The target was a BON domain-containing protein from unclassified Elusimicrobiota.

Target sequence: MFKTRRILSALLLAGLALTAACTRNVQDEDLSDPAVKARIEAQLRGLPDLDMRYVSVDVNSGTATISGIVSTREQQRTIDRVARRTRGVEQVLNNLLIQE

Starting nanobody (VHH), numbered sequentially along the chain: QVQLQESGGGLEQPGGSLRLSCATSGVALSELLVGWYRQAPGKQRELVATFVNDIKPYYADFVEGRFTISRDNAKNTVYLQMNGLRPEDTAVYYCHALRFNYAAGTSTEYWGQGTQVTVSS

Modelled complex:
Amino acid sequence: MFKTRRILSALLLAGLALTAACTRNVQDEDLSDPAVKARIEAQLRGLPDLDMRYVSVDVNSGTATISGIVSTREQQRTIDRVARRTRGVEQVLNNLLIQE
Amino acid sequence: QVQLQESGGGLEQPGGSLRLSCATSGVALSELLVGWYRQAPGKQRELVATFVNDIKPYYADFVEGRFTISRDNAKNTVYLQMNGLRPEDTAVYYCHALRFNYAAGTSTEYWGQGTQVTVSS
């Protein structure tokens, strides 16, 4: 095809600049304990009505231990589900106490 | 064998202060999350204050800044400093601890025998 004014297709090099913009998203590959902990905490901050001041997450070799205080059993179960689905988590020990 | 022994309860006047102690034995205090519950006559046991990790405490809303939980790992003891006491604080206060078993994926609860706090009306 002679629509080589699409030589601007050689401007696929402009895509290289877009590629650089995409590099911010490779954090998912880090499975170290601190990174997995941070990933769980980031997910928990997205939950409605959860006070993260009273929730503690610790990660040790893929085991996530979650302790602290939540307001409802639904919050307790939601946190458990979120932690189990987080990349790098092999098991969850859920020791949240329900208050209120 | 993990054991919890409370002390420091007694009779106090409104506005007064008491300091409760929970001596732990059978395991280093650093392996436990320790807190305080209370039970007034005819009521369910309720959480007063607890550590949620090695550093951060939680307080029930009714505490209203009057109580402070603290720990001394060298003495294997957790304290509850109770200031501004009110008649409604009258209850048996229980020490409570959680111990985690990472290998089993479980935790175990331990309870003390309780210490009576009475605030005269």

All structures and effects on binding described here were computed, not measured.

The first trial, Y58E+F100L, underperformed the starting design by a wide margin in silico. The binder's Y58 in CDR2 had rested against target Y54, I69 and Q99, and its F100 in CDR3 against target T65 and N95. The variant could not be placed reliably on the target. Losing aromatic surface was a plausible cause, but the two mutations' effects could not be separated.

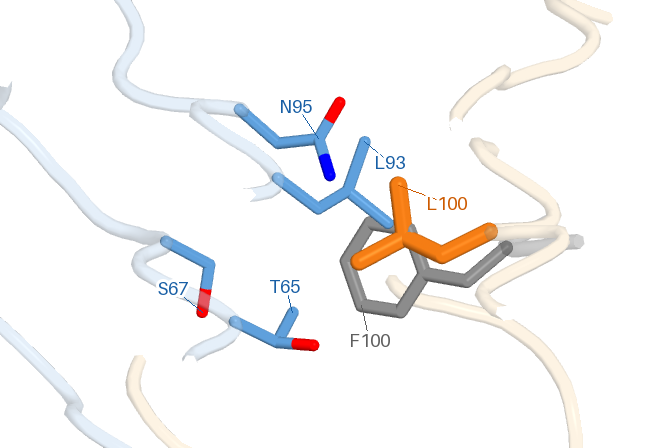
F100L overlaid on the earlier pose, with the old side chain gray, the new one orange, and target T65, S67, L93 and N95 blue. Throughout, dashed lines are the polar contacts of just the one model drawn; the discussion ignores those that don't recur across predictions.

V52I in CDR2 outperformed the starting design and became the best design so far. Valine had touched target G68 and made a backbone hydrogen bond to target S67. Isoleucine lacked that bond here but kept G68 and reached target Y54, while binder L47 met target I69. The extra methyl group probably filled space beside the tyrosine ring.

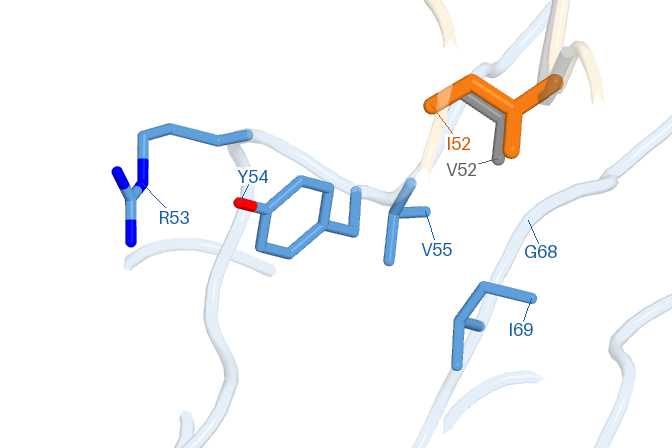
V52I among target R53, Y54, V55, G68 and I69.

L33M in CDR1 performed on a par with the best design so far and was not kept. Leucine had only grazed target S67, whereas the longer methionine lay against target L97, and binder Y102 gained a backbone hydrogen bond to target Q91. These added contacts brought no evident benefit.

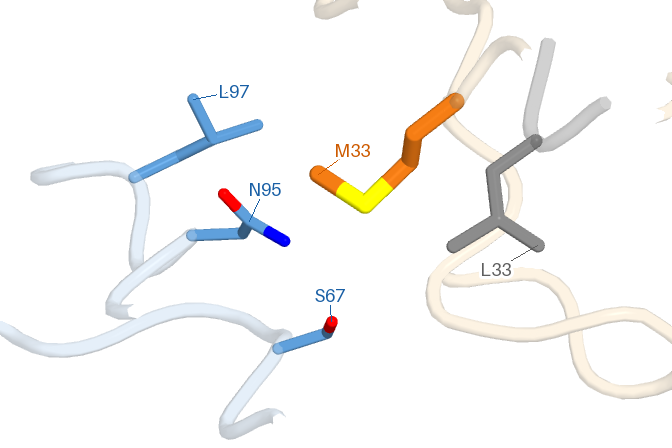
L33M beside target S67, N95 and L97.

With F100P, the nanobody outperformed the V52I design, and the mutation was carried forward. Proline gave up phenylalanine's packing against target T65 and N95, only brushing L93 and N95. Elsewhere, binder L33 and L98 settled against target N95 and binder Y102 gained the backbone bond to target Q91, although binder L47 left target I69. Proline restricts the backbone and may have held CDR3 in a shape that suited its neighbours.

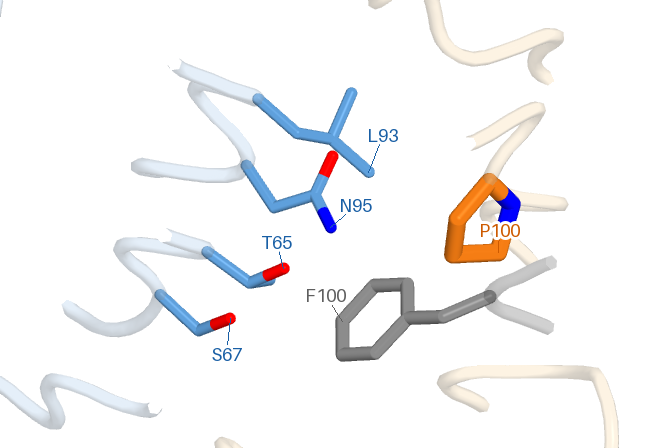
F100P with target T65, S67, L93 and N95.

I52V+N53P underperformed severely in silico and gave no dependable pose. In the best design so far, binder I52 touched target Y54, G68 and I69 and again had the backbone bond to S67, while binder N53 hydrogen-bonded to target S56. The pair undid an earlier gain and removed the amide at position 53, and either could have contributed.

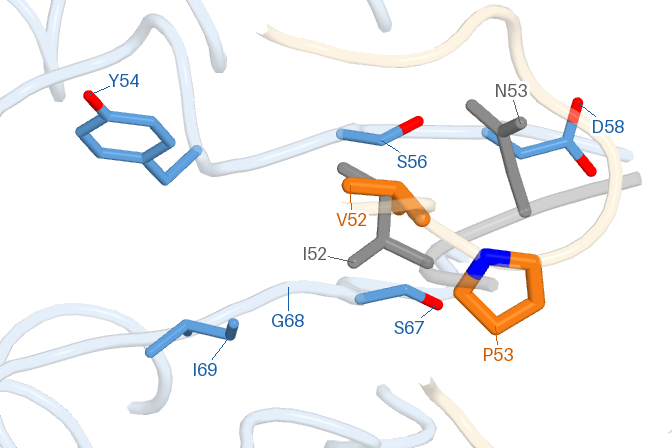
I52V+N53P near target Y54, S56, D58, S67, G68 and I69.

L33M+Y102R outperformed the best design so far, and both mutations were kept. Binder residue 33 moved from target N95 to L97. In CDR3, arginine preserved tyrosine's contact with target L93 and backbone bond to Q91, but traded target T65 for N60 and T63. Binder I52 lost its bond to target S67. Since L33M alone had been neutral, arginine's long reach to polar residues may have been responsible, though that earlier test predated F100P.

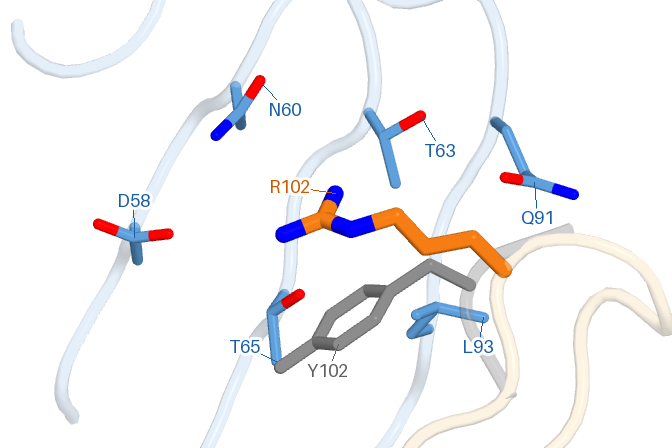
Y102R with target D58, N60, T63, T65, Q91 and L93.

The next trial, N53P+G105L, heavily underperformed. Binder N53 had bonded to target S56, and G105 in CDR3 had skimmed target Q91, V92 and L93. No convincing complex emerged afterwards. Besides the loss of the amide, leucine may have crowded a spot where glycine fitted.

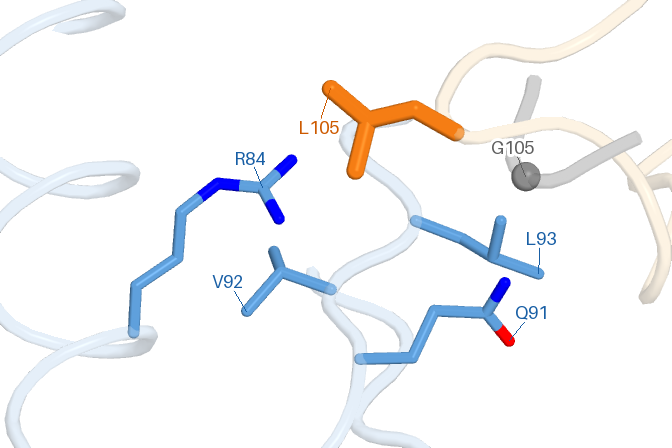
G105L overlaid on the earlier pose, near target R84, Q91, V92 and L93.

I52V+P100W also underperformed by a large margin, leaving the binding mode uncertain. It shortened the binder side chain lying against target Y54, G68 and I69, and put a bulky indole where proline had lightly touched target L93 and N95. Both positions had yielded earlier gains, which were probably forfeited.

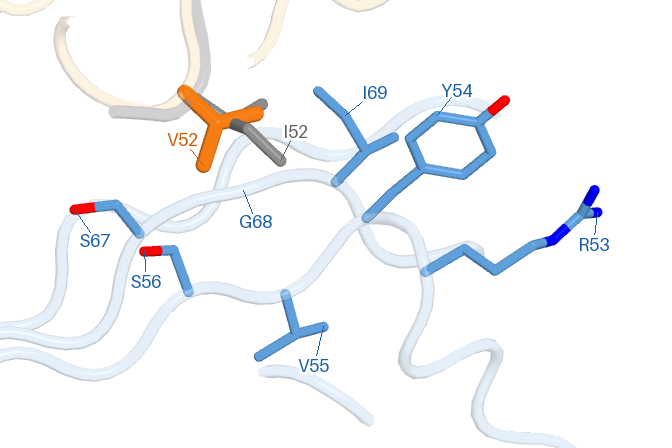
I52V overlaid on the earlier pose, with target R53, Y54, V55, S56, S67, G68 and I69.

T50W in CDR2 underperformed in silico and was dropped. Tryptophan contacted target L97 just as threonine had, but its surroundings rearranged. Binder M33 moved from target L97 to S67, binder L47 replaced I52 against target I69, and binder N53 lost its bond to target S56. The large ring seemed to fit only at its neighbours' expense.

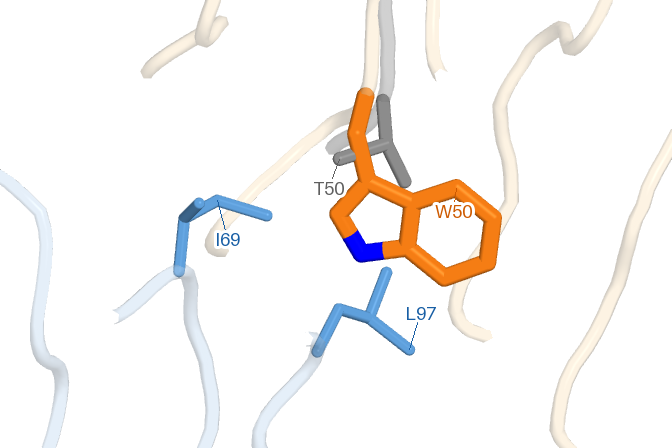
T50W next to target I69 and L97.

The CDR3 pair T106V+S107V outperformed the best design so far and replaced it. Binder residue 106 remained at the fringe of target L93, while residue 107 exchanged a hydrogen bond to target N95 for packing against L93. Binder H96 gained contact with target L97 and binder P100 with target T65, though binder I52 lost target I69. Matching valine to a hydrophobic leucine likely helped, but neither mutation was tried alone.

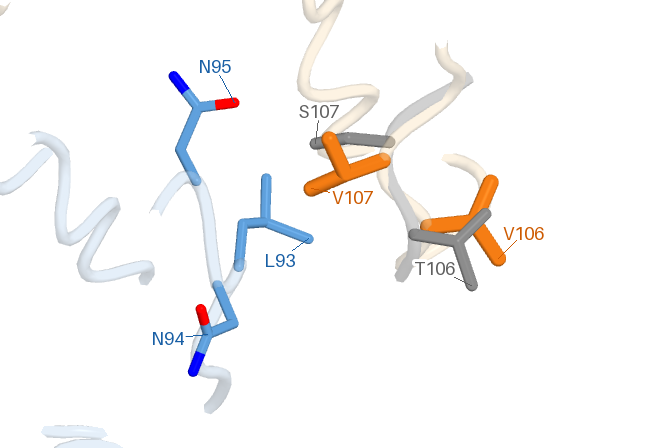
T106V+S107V alongside target L93, N94 and N95.

Y58G+V107H underperformed badly, and its position on the target could not be resolved. Glycine removed the binder ring that had covered target Y54 and I69, while histidine put a larger, more polar group where valine had met target L93. Hydrophobic packing may have suffered at both sites.

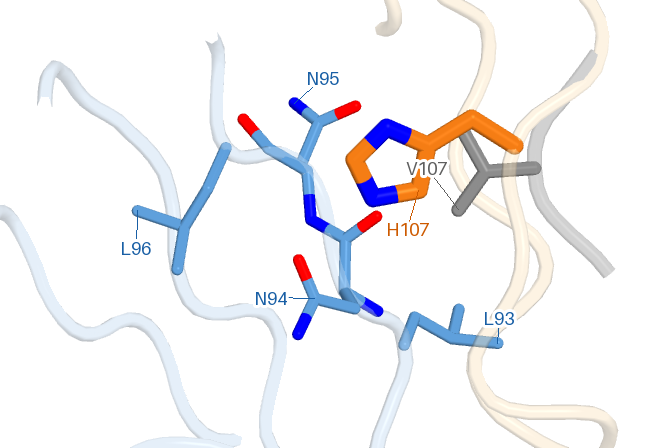
V107H overlaid on the earlier pose, with target L93, N94, N95 and L96.

On its own, L98T in CDR3 outperformed the best design so far and was adopted. Leucine had leaned on target N95 and L97. Threonine instead hydrogen-bonded to N95, and binder V107 gained contact with the same residue. A small hydroxyl side chain apparently suited the target's amide better than a hydrocarbon did.

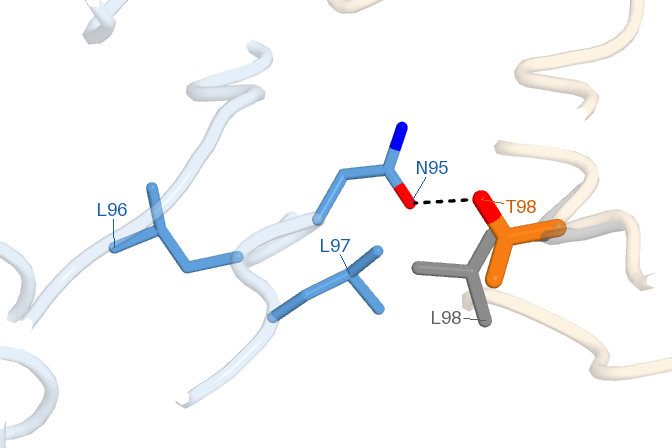
L98T beside target N95, L96 and L97.

N53P+I55R in CDR2 greatly underperformed in silico, with no trustworthy pose. Binder I55 had made no lasting contact with the target, whereas binder N53 had bonded to target S56, making the proline the likelier cause.

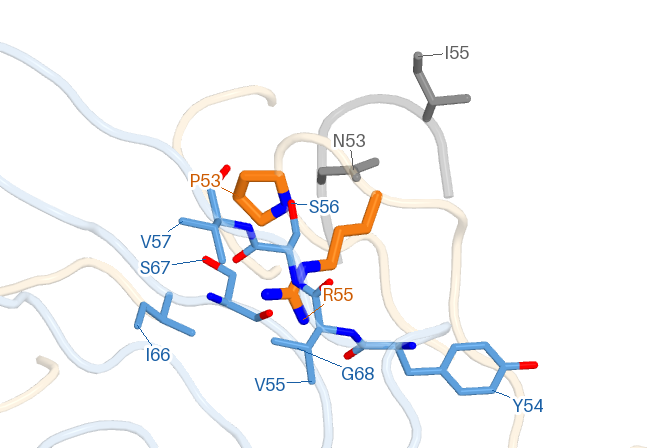
N53P+I55R overlaid on the earlier pose, near target Y54, V55, S56, V57, I66, S67 and G68.

Y58F+V106K roughly matched the best design so far and was not carried forward. Phenylalanine retained tyrosine's contacts with target Y54 and I69 and added Q99, suggesting that the ring mattered more than the hydroxyl. Lysine, like valine, only grazed target L93, so binder position 106 appeared tolerant.

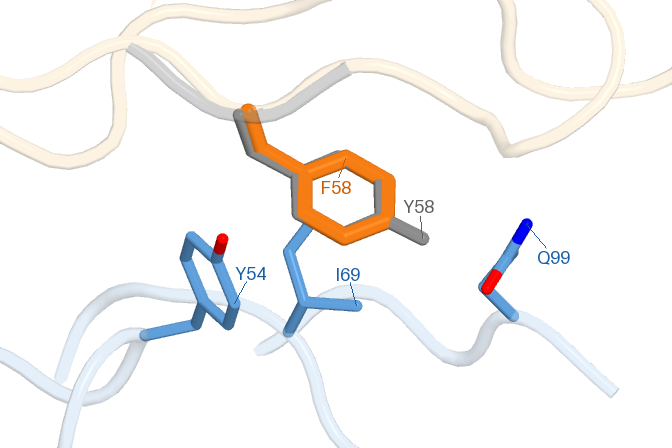
Y58F with target Y54, I69 and Q99.

E109Q in CDR3 underperformed. Neither glutamate nor glutamine engaged the target consistently, so the contacts did not explain the cost of removing this charge.

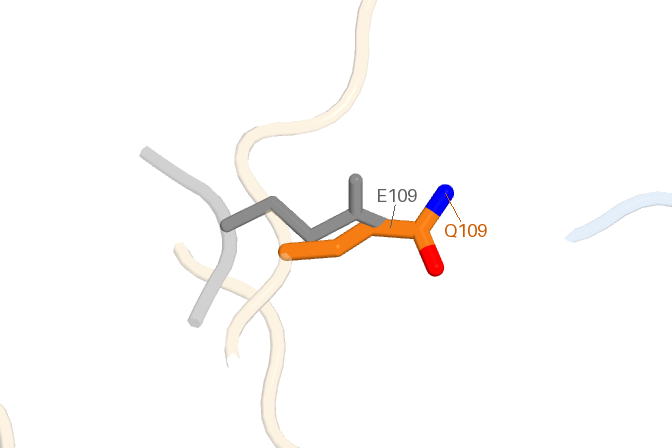
E109Q, with no target residue close enough to draw.

Tried alone, I55R performed about level with the best design so far, which stayed unchanged. Neither side chain held a contact with the target. This supported the inference that proline had caused the drop with N53P+I55R.

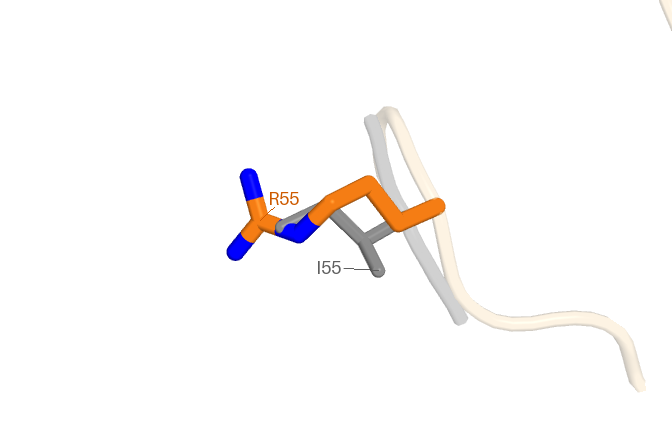
I55R, with no target residue within drawing distance.

N53P+T98S underperformed sharply in silico. The pose shifted, and the hydrogen bonds from binder residues 53 and 98 to target S56 and N95 disappeared, as did the one from binder K56 to the backbone of target R53. Every variant containing N53P had fared very poorly, pointing to the proline, although it was never isolated and serine may have contributed.

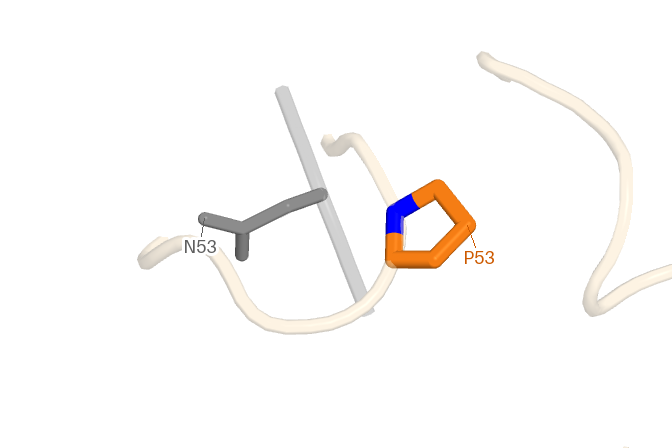
N53P, with the old binder overlaid on the new pose and no target residue close enough to draw.

The overall best design came from the L98T trial and carried L33M+V52I+L98T+F100P+Y102R+T106V+S107V. It far outperformed the starting nanobody in silico, and its interface was predicted with confidence.

Final sequence: QVQLQESGGGLEQPGGSLRLSCATSGVALSELMVGWYRQAPGKQRELVATFINDIKPYYADFVEGRFTISRDNAKNTVYLQMNGLRPEDTAVYYCHATRPNRAAGVVTEYWGQGTQVTVSS

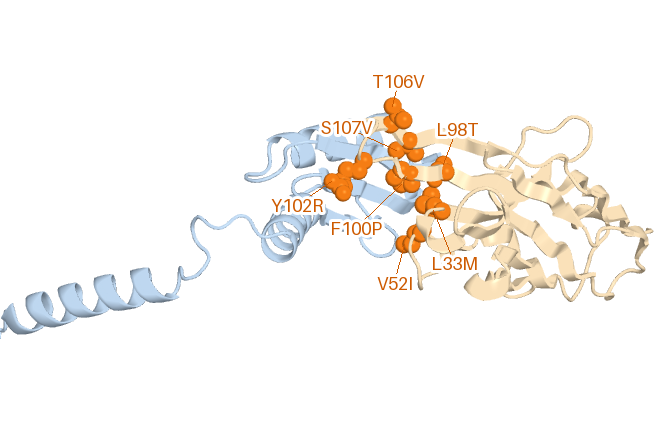
The final complex, with the target pale blue, the binder pale orange, and side chains that differ from the start as orange spheres.

In CDR2, the predictions favored hydrophobic cover for target Y54, G68 and I69, supplied by isoleucine at binder position 52 and an aromatic ring at 58. Beside these, binder N53 and K56 provided hydrogen bonds to target S56 and the R53 backbone.

In CDR3, they favored threonine at 98 to bond with target N95, and proline at 100 against target T65 and N95. With less certainty, because the mutations came in pairs, they favored arginine at 102 reaching target N60 and T63, and a small hydrophobic residue at 107 against target L93. Binder M33 and H96 covered target L97, while binder positions 55 and 106 tolerated a positive charge.

The predictions argued against proline at binder position 53, tryptophan at 50 and glutamine in place of E109. Variants that lost the ring at 58, or carried leucine or tryptophan at 100, leucine at 105 or histidine at 107, also did poorly, though each had a second mutation that could have shared the blame.